Q: Two chains to start with, the target first and then the nanobody that is to bind it.
Target, an mRNA interferase from the Patescibacteria group, possibly one domain of it: MKPGDIWIVHIPELGTHEQSGVRPAVIVASVTKTIVTIIPCTSNKAALRFPFTLSITPTEKNGLTSTSIALIFHIRAIDTSLLKKKAGELSKKDFASIKKEARKLIG
Starting binder, a 114-residue nanobody: QVQLQESGGGLVQAGGSLRLSCAASGSDFSDAVMGWYRQAPGKQREFVAISARLLIFYAGSVKGRFTISRDNAKNTVYLQMNSLEPEDTAVYYCNVFTMDDDYWGQGTQVTVSA

Predicted complex (target, then binder):
Amino acid sequence: MKPGDIWIVHIPELGTHEQSGVRPAVIVASVTKTIVTIIPCTSNKAALRFPFTLSITPTEKNGLTSTSIALIFHIRAIDTSLLKKKAGELSKKDFASIKKEARKLIG
Amino acid sequence: QVQLQESGGGLVQAGGSLRLSCAASGSDFSDAVMGWYRQAPGKQREFVAISARLLIFYAGSVKGRFTISRDNAKNTVYLQMNSLEPEDTAVYYCNVFTMDDDYWGQGTQVTVSA
């Protein structure tokens, strides 16, 4: 897996019911062989009202099936065992936009 | 079933303080975005404050006067409102945003008299 890849992940803490912790995530960085930094996505468009969010349009290469909102303020490190399936990869433009927004979060 | 209960609203003189509470039940909301919005008569609902895992963010009009905090053990978010002004008069709504759902409270009235 590489920075800019999109993987389907299972993060139970993000959902309020059984299926809701399964979602696309953007791979930001490999921290170790077993730890990866990710940004989870949601299809819940209400998220766009928050700062540090970006809309990602589906493409053949990114593997998304619907418009997804990257929740940059939810950036986190997870164990690679939570990565279930590679969906695709972001365009250079989309990944650059995500990194630019993430830098603002750091200050 | 998710339920939100706001409390702490009321009538207060300008310069005074109030503390709003919103208790959420029906799930563990430790990773949820919890926040406060308000709606004055004849106006659209507007953002006041949010608390998320890596982010606390305020509307410019309340920054420095209002403080959001949360107690994850109680699934409760608070809004400490200091130096209240008549323009802060509104119904204040608790909001809990999860990855899948967007929950709103019924609102609590805050009235600030001159």
Where do they meet?

A: At a greasy patch with arginines around it. The target's loops supply Asn44, Phe50, Pro51, Phe52, Phe73 and His74, its strands Arg23, Pro40, Thr42, Leu71 and Arg76, and its helices Glu13, Leu14, Ala46, Ala47, Arg49 and Leu105. The binder covers them with its three CDR loops. In CDR3, Phe97 and Met99 bury themselves in the patch while Asn95 and Asp102 hold Arg49. CDR2 lies over the target's phenylalanines. Numbering simply counts along each chain, not by an antibody scheme.

Q: How solid is this, and what happens to each edit?

A: Every structure and every binding outcome here is computed, and nothing has been measured, so whether any version really binds is unknown. Each variant is compared with the template, the best design so far. Its edits are carried forward only if it is predicted to bind better.

Q: Start in CDR2, with L55W and F57D together. What do they do to predicted affinity?

A: They lower it, so the template stays. The binder's Leu55 rests on the target's Phe52 and Phe73, and Trp55 keeps both and adds Pro51. Phe57 packs on Pro51, but Asp57 has no steady contact. A charged side chain probably suits that greasy spot poorly, though the pair doesn't show which edit costs more.

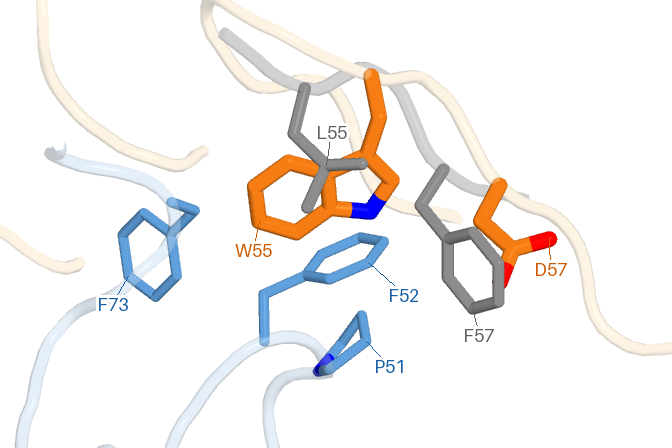
Close-up of L55W and F57D, with the old side chains in gray, the new ones in orange and the target's Pro51, Phe52 and Phe73 in blue. The close-ups each come from a single predicted structure, whose polar contacts are dashed; the discussion ignores those that don't recur across predictions.

Q: Now CDR3: F97W with Y103R. Is predicted binding tighter or looser?

A: Looser. Phe97 sits against the target's Asn44, Ala46, Ala47 and Phe50. Trp97 keeps Ala47 and Phe50, reaches Leu71, and loses the other two. Tyr103 only grazes Thr16, and Arg103 has no steady contact. The backbone hydrogen bond from the binder's Met99 to Thr42 also goes. The larger ring may fit less well, but the edits aren't separated.

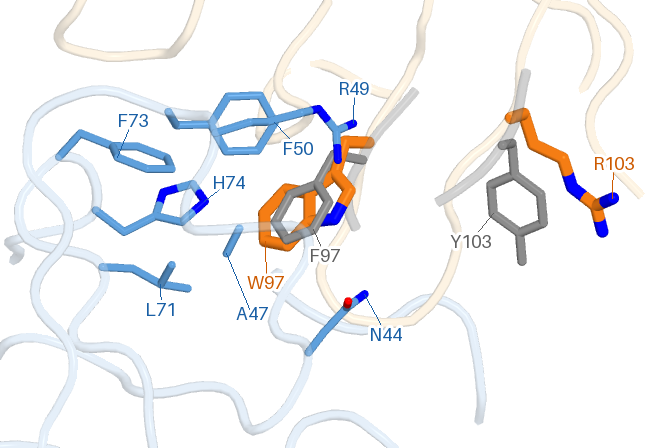
Close-up of F97W and Y103R beside the target's Asn44, Ala47, Arg49, Phe50, Leu71, Phe73 and His74.

Q: Following D31L in CDR1 and D100S in CDR3, how does the variant compare with the template?

A: It is predicted to bind worse. Asp31 forms a salt bridge with the target's Arg76 and packs on Leu14, whereas Leu31 merely brushes His74. Asp100 has a salt bridge with Arg23 and a hydrogen bond to Ser20, and Ser100 keeps only a hydrogen bond to Arg23. Losing two negative charges near arginines is a likely cause, with the shares unknown.

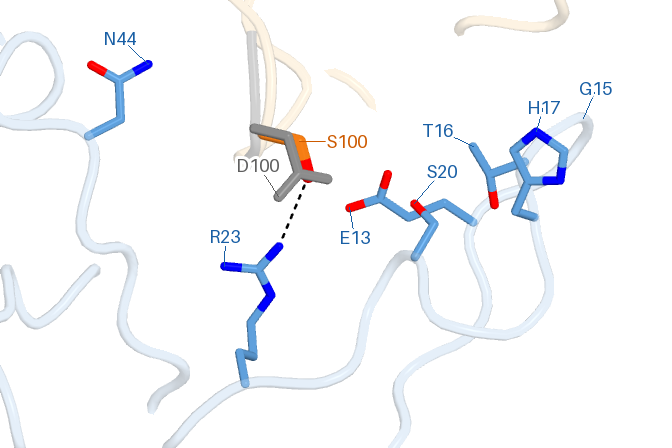
Close-up of D100S, with the target's Glu13, Gly15, Thr16, His17, Ser20, Arg23 and Asn44.

Q: Does M99W, at the middle of CDR3, leave the target bound more firmly than the template does?

A: Just as firmly, by prediction, so it isn't carried forward. Met99 already packs on Leu14, Arg23, Pro40 and Leu71. Trp99 keeps all four, adds Ile11, His74 and Arg76, and retains the backbone hydrogen bond to Thr42. The contacts don't explain why the extra reach brings no gain.

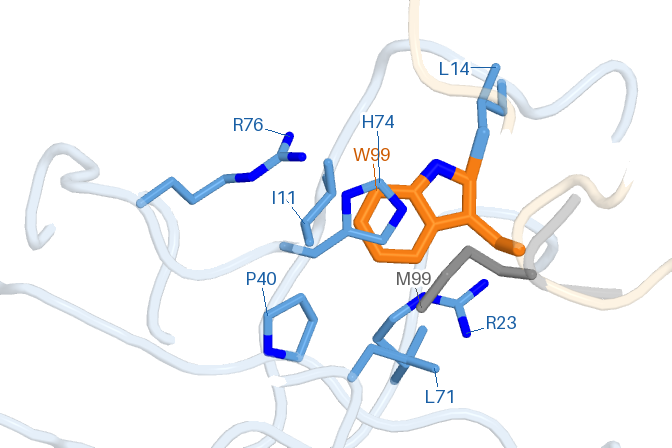
Close-up of M99W among the target's Ile11, Leu14, Arg23, Pro40, Leu71, His74 and Arg76.

Q: Characterise the predicted outcome of R53Y, in CDR2.

A: Impaired binding. The side chain of Arg53 hydrogen-bonds to the backbone of the target's Ile75 and lies along Arg76, despite the like charges. Tyr53 only skims Phe73, His74 and Ile75. The lost hydrogen bond probably matters more than any relief from the repulsion.

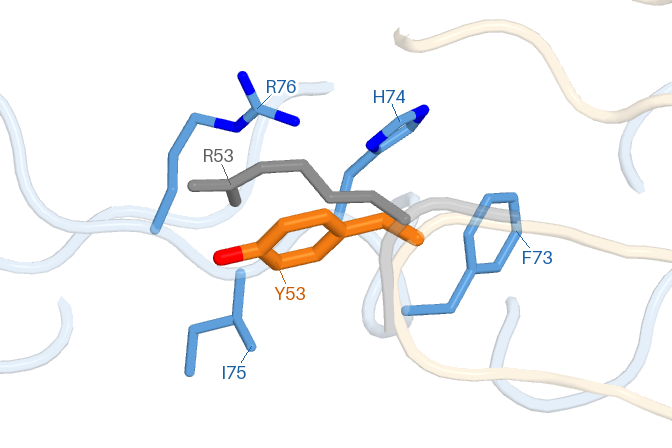
Close-up of R53Y near the target's Phe73, His74, Ile75 and Arg76.

Q: Imagine a version that differs from the template only by L54E and L55F, neighbors in CDR2. How would its affinity compare?

A: Lower, according to the model. Leu54 packs on the target's Ile75, and Glu54 finds no steady partner. Phe55 keeps Phe73 and gains Leu105, but gives up Phe52. Swapping a greasy side chain for a charged one at 54 may be what hurts, though the two edits came together.

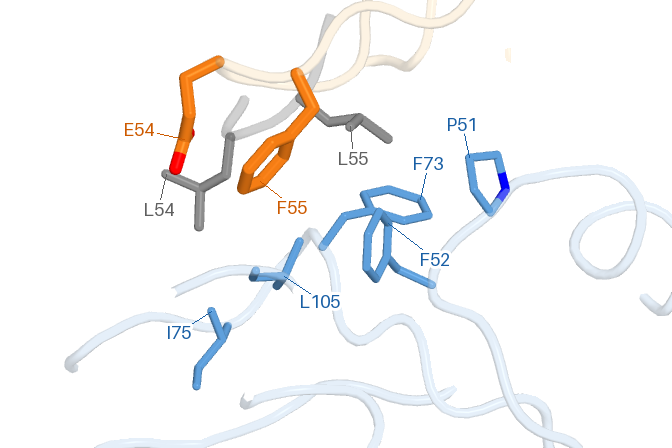
Close-up of L54E and L55F with the target's Pro51, Phe52, Phe73, Ile75 and Leu105.

Q: What does D31V, in CDR1, do to predicted affinity?

A: Nothing meaningful, and the template keeps Asp31. The salt bridge with the target's Arg76 disappears, while Val31 packs on Glu13 and Leu14. Greasy contact may make up for the lost charge pair, so that salt bridge looks dispensable here.

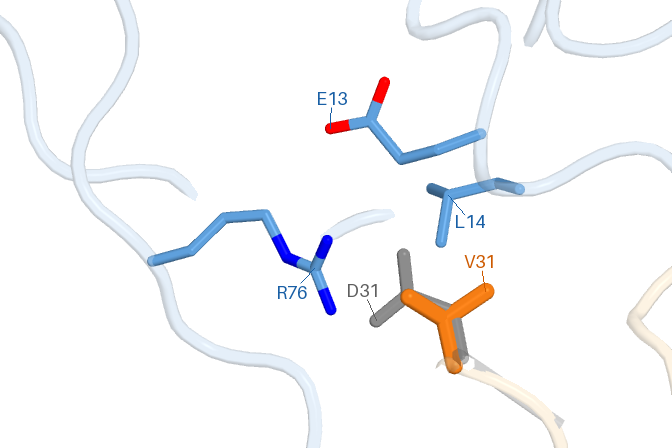
Close-up of D31V with the target's Glu13, Leu14 and Arg76.

Q: N95S, at the start of CDR3: tighter or looser?

A: Much looser, by prediction. Asn95 hydrogen-bonds to the target's Arg49, and the shorter Ser95 only touches it. Trp104 of the binder now packs on Arg49, and Asp100 gains a backbone hydrogen bond to Asn44, but neither rescues the variant. Ser95 is probably too short to hold the arginine.

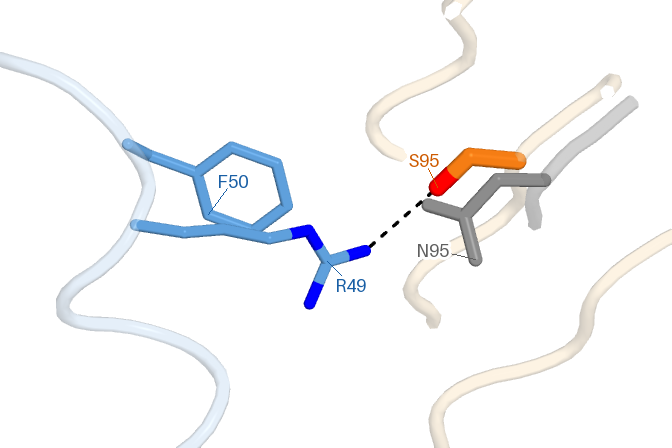
Close-up of N95S beside the target's Arg49 and Phe50.

Q: Following F97Y and D101E, both in CDR3, how does the variant compare with the template?

A: It is predicted to bind worse. Tyr97 still packs on the target's Ala47 and Phe50 but loses Asn44 and Ala46. Residue 101 grazes Thr16, His17 and Asn44 both before and after. Tyrosine's added hydroxyl may sit badly in a greasy spot, though D101E can't be ruled out as a contributor.

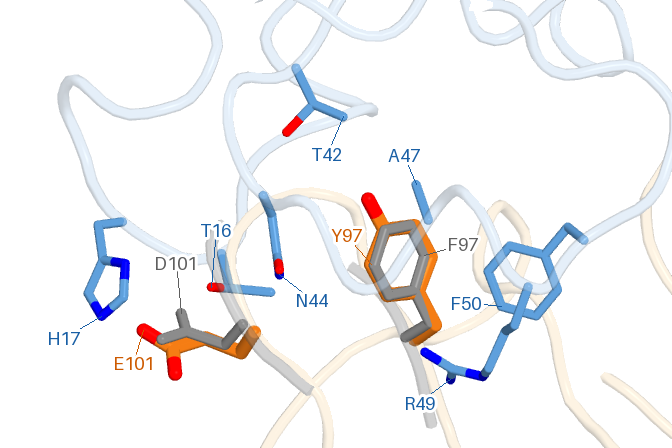
Close-up of F97Y and D101E near the target's Thr16, His17, Thr42, Asn44, Ala47, Arg49 and Phe50.

Q: With D102S, near the end of CDR3, is the target held more firmly than by the template?

A: No, far less firmly in the prediction. Asp102 forms a salt bridge with the target's Arg49, and Ser102 makes no steady contact. The binder's Tyr37 lets go of Arg49 too. New packing by Leu55, Phe57 and Phe97 doesn't compensate. The missing negative charge is the likeliest reason.

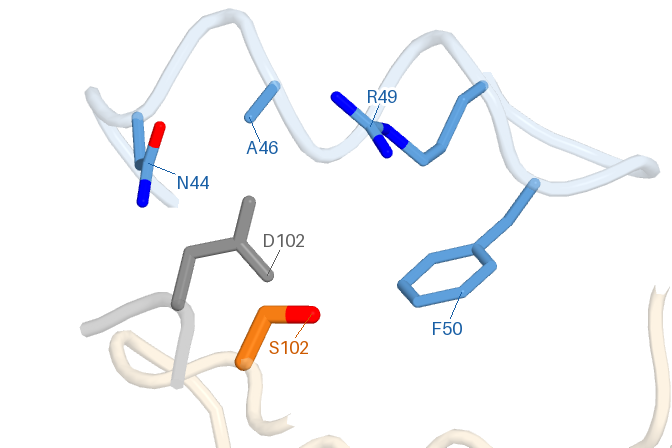
Close-up of D102S with the target's Asn44, Ala46, Arg49 and Phe50.

Q: Characterise the predicted outcome of S27R in CDR1 with D102E in CDR3.

A: Impaired binding. Glu102 keeps the salt bridge with the target's Arg49, so loss of charge isn't the explanation. Ser27 packs on Thr16, whereas Arg27 only brushes His17, and the binder's Thr98 also loses Thr16. The longer acid or the bulky arginine could be at fault, and the pair doesn't say which.

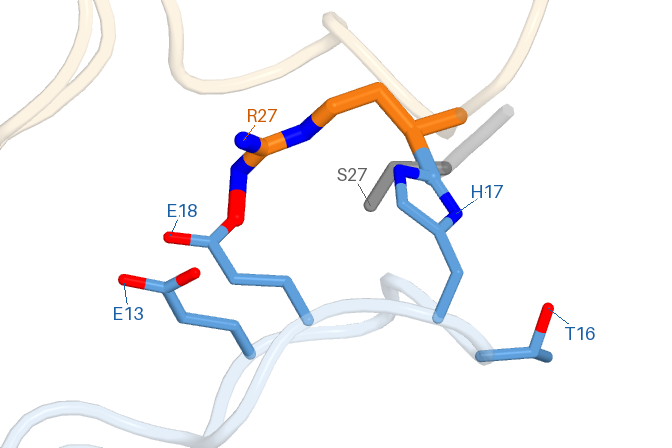
Close-up of S27R with the target's Glu13, Thr16, His17 and Glu18.

Q: Imagine the template with only F97L. How would its affinity compare?

A: Far lower, by prediction. Phe97 packs on the target's Asn44, Ala46, Ala47 and Phe50. With Leu97 the model no longer settles on a trustworthy placement, so its contacts can't be read. Leucine is greasy but lacks the aromatic ring, which suggests that grease alone isn't enough.

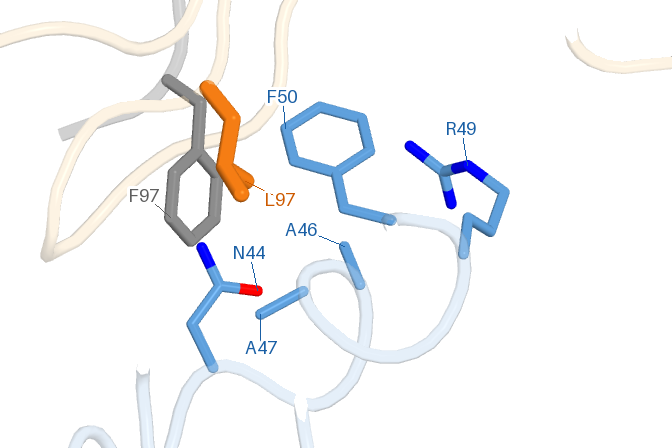
Close-up of F97L beside the target's Asn44, Ala46, Ala47, Arg49 and Phe50.

Q: What does D102F do to predicted affinity?

A: It lowers it sharply. Phe102 packs on the target's Ala46 and Phe50, but the salt bridge with Arg49 is gone and the whole binder shifts. Tyr37 loses its hydrogen bond to Arg49, and Val33 loses Phe50. Greasy contact doesn't seem to replace the negative charge.

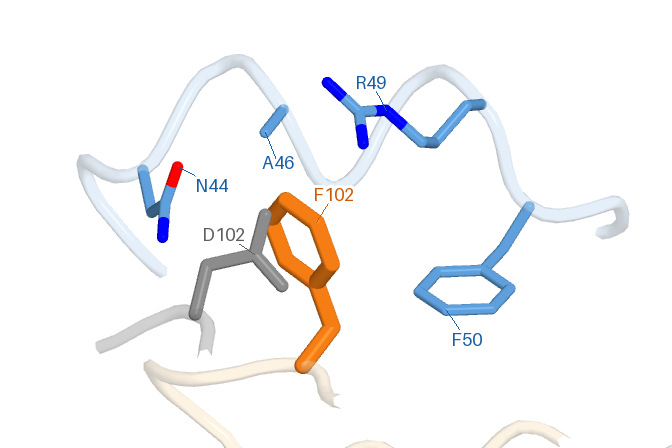
Close-up of D102F with the target's Asn44, Ala46, Arg49 and Phe50.

Q: V33Y in CDR1 together with M99W in CDR3: tighter or looser?

A: Much looser, by prediction. Tyr33 packs on the target's Phe50 and Phe73, just as Val33 does. Trp99 contacts Glu13, Arg23, Pro40, His74 and Arg76, but not Leu14 or Leu71. Since M99W alone holds steady, the trouble probably comes from the bulkier Tyr33, alone or by crowding Trp99.

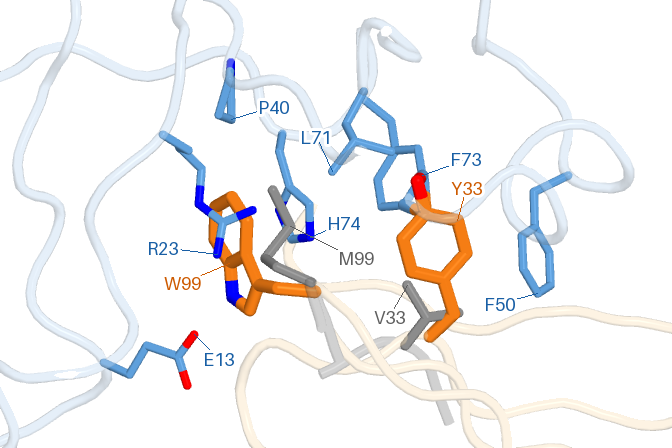
Close-up of V33Y and M99W with the target's Glu13, Arg23, Pro40, Phe50, Leu71, Phe73 and His74.

Q: Following A52L in CDR2 and T98Q in CDR3, how does the variant compare with the template?

A: It is predicted to bind better, so both edits are carried forward. Ala52 touches only the target's Phe73, while Leu52 also packs on Phe50 and Pro51. Residue 98 packs on Thr16 either way. Asp100 gains hydrogen bonds to Thr42 and, through its backbone, Asn44. The larger greasy side chain at 52 is a plausible cause, not an isolated one.

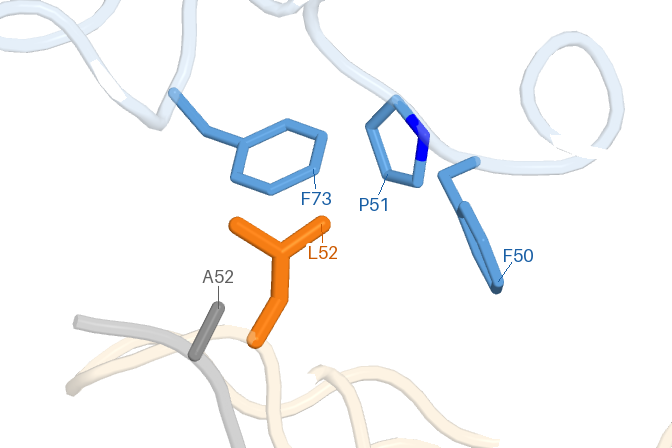
Close-up of A52L against the target's Phe50, Pro51 and Phe73.

Q: On that new template, do L52A and D101T leave the target bound more firmly?

A: Less firmly, the model predicts, so Leu52 and Asp101 stay. Ala52 just grazes the target's Phe73, and Thr101 loses a hydrogen bond to Thr16. Arg53's hydrogen bond to the backbone of Phe73 goes as well. Shrinking residue 52 probably hurts, but D101T may share the blame.

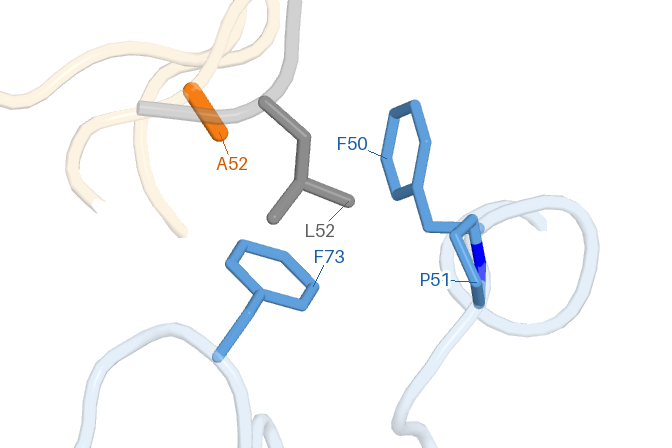
Close-up of L52A with the target's Phe50, Pro51 and Phe73.

Q: Characterise the predicted outcome of L55F in CDR2 with M99W in CDR3.

A: Improved binding, and both edits join the template. Phe55 keeps the target's Phe52 and adds Leu105. Trp99 gains Ile11 and Arg76 and loses Leu14. Asp31's salt bridge with Arg76 is lost, apparently without great harm. More aromatic surface over a greasy patch may help, though the credit can't be divided.

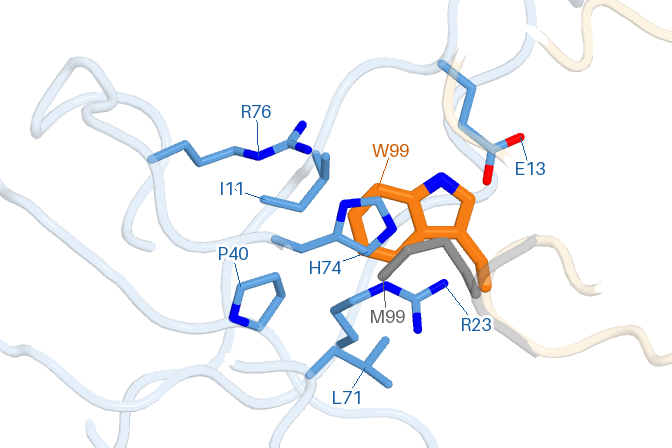
Close-up of M99W with the target's Ile11, Glu13, Arg23, Pro40, Leu71, His74 and Arg76.

Q: Imagine this template with only Q98Y, in CDR3. How would its affinity compare?

A: Higher, by prediction, so Tyr98 is kept. Gln98 has no steady contact, and Tyr98 itself only skims the target's Glu13 and Leu14. Elsewhere Asp31 regains its salt bridge with Arg76 and Asp102 packs on Ala46, while Tyr37 and Ile50 each lose some packing. These contacts don't clearly explain the gain.

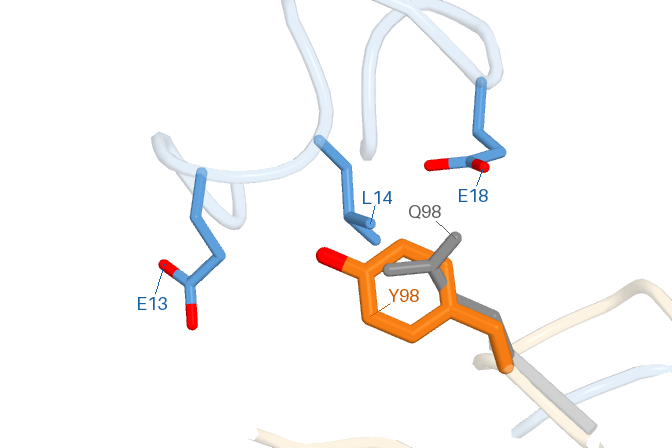
Close-up of Q98Y with the target's Glu13, Leu14 and Glu18.

Q: Which design comes out best overall?

A: This last template, which carries A52L, L55F, T98Y and M99W relative to the start. It is predicted to bind far better than the starting nanobody, with a confidently modelled interface.
Best design: QVQLQESGGGLVQAGGSLRLSCAASGSDFSDAVMGWYRQAPGKQREFVAISLRLFIFYAGSVKGRFTISRDNAKNTVYLQMNSLEPEDTAVYYCNVFYWDDDYWGQGTQVTVSA

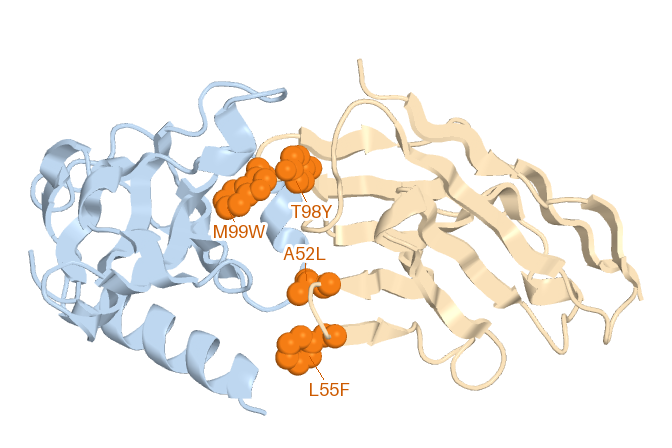
The whole complex, with the target in pale blue, the binder in pale orange and the side chains that differ from the start as orange spheres.

Q: So what does this target want from a binder?

A: The predictions favor a greasy, largely aromatic center with polar anchors around it. Phe97 is the clearest demand: leucine alone fails badly, and tryptophan and tyrosine fare worse in paired edits. Position 99 accepts methionine or tryptophan, and tryptophan appears in the best design. Position 52 seems to want leucine rather than alanine, and 55 a greasy side chain, with phenylalanine good in one pairing but not in another.

The target's Arg49 needs Asn95 and an acid at 102, where aspartate is the safest choice. Arg53 earns its place through hydrogen bonds to the target's backbone. Asp100, facing Arg23, is probably worth keeping, while position 31 tolerates valine. Tyr98 helps for reasons that remain unclear.

What to avoid is removing the charge at 102 or shortening Asn95. It also looks risky to put acids at 54 or 57 or bulk at 33, though those edits were tried only in company.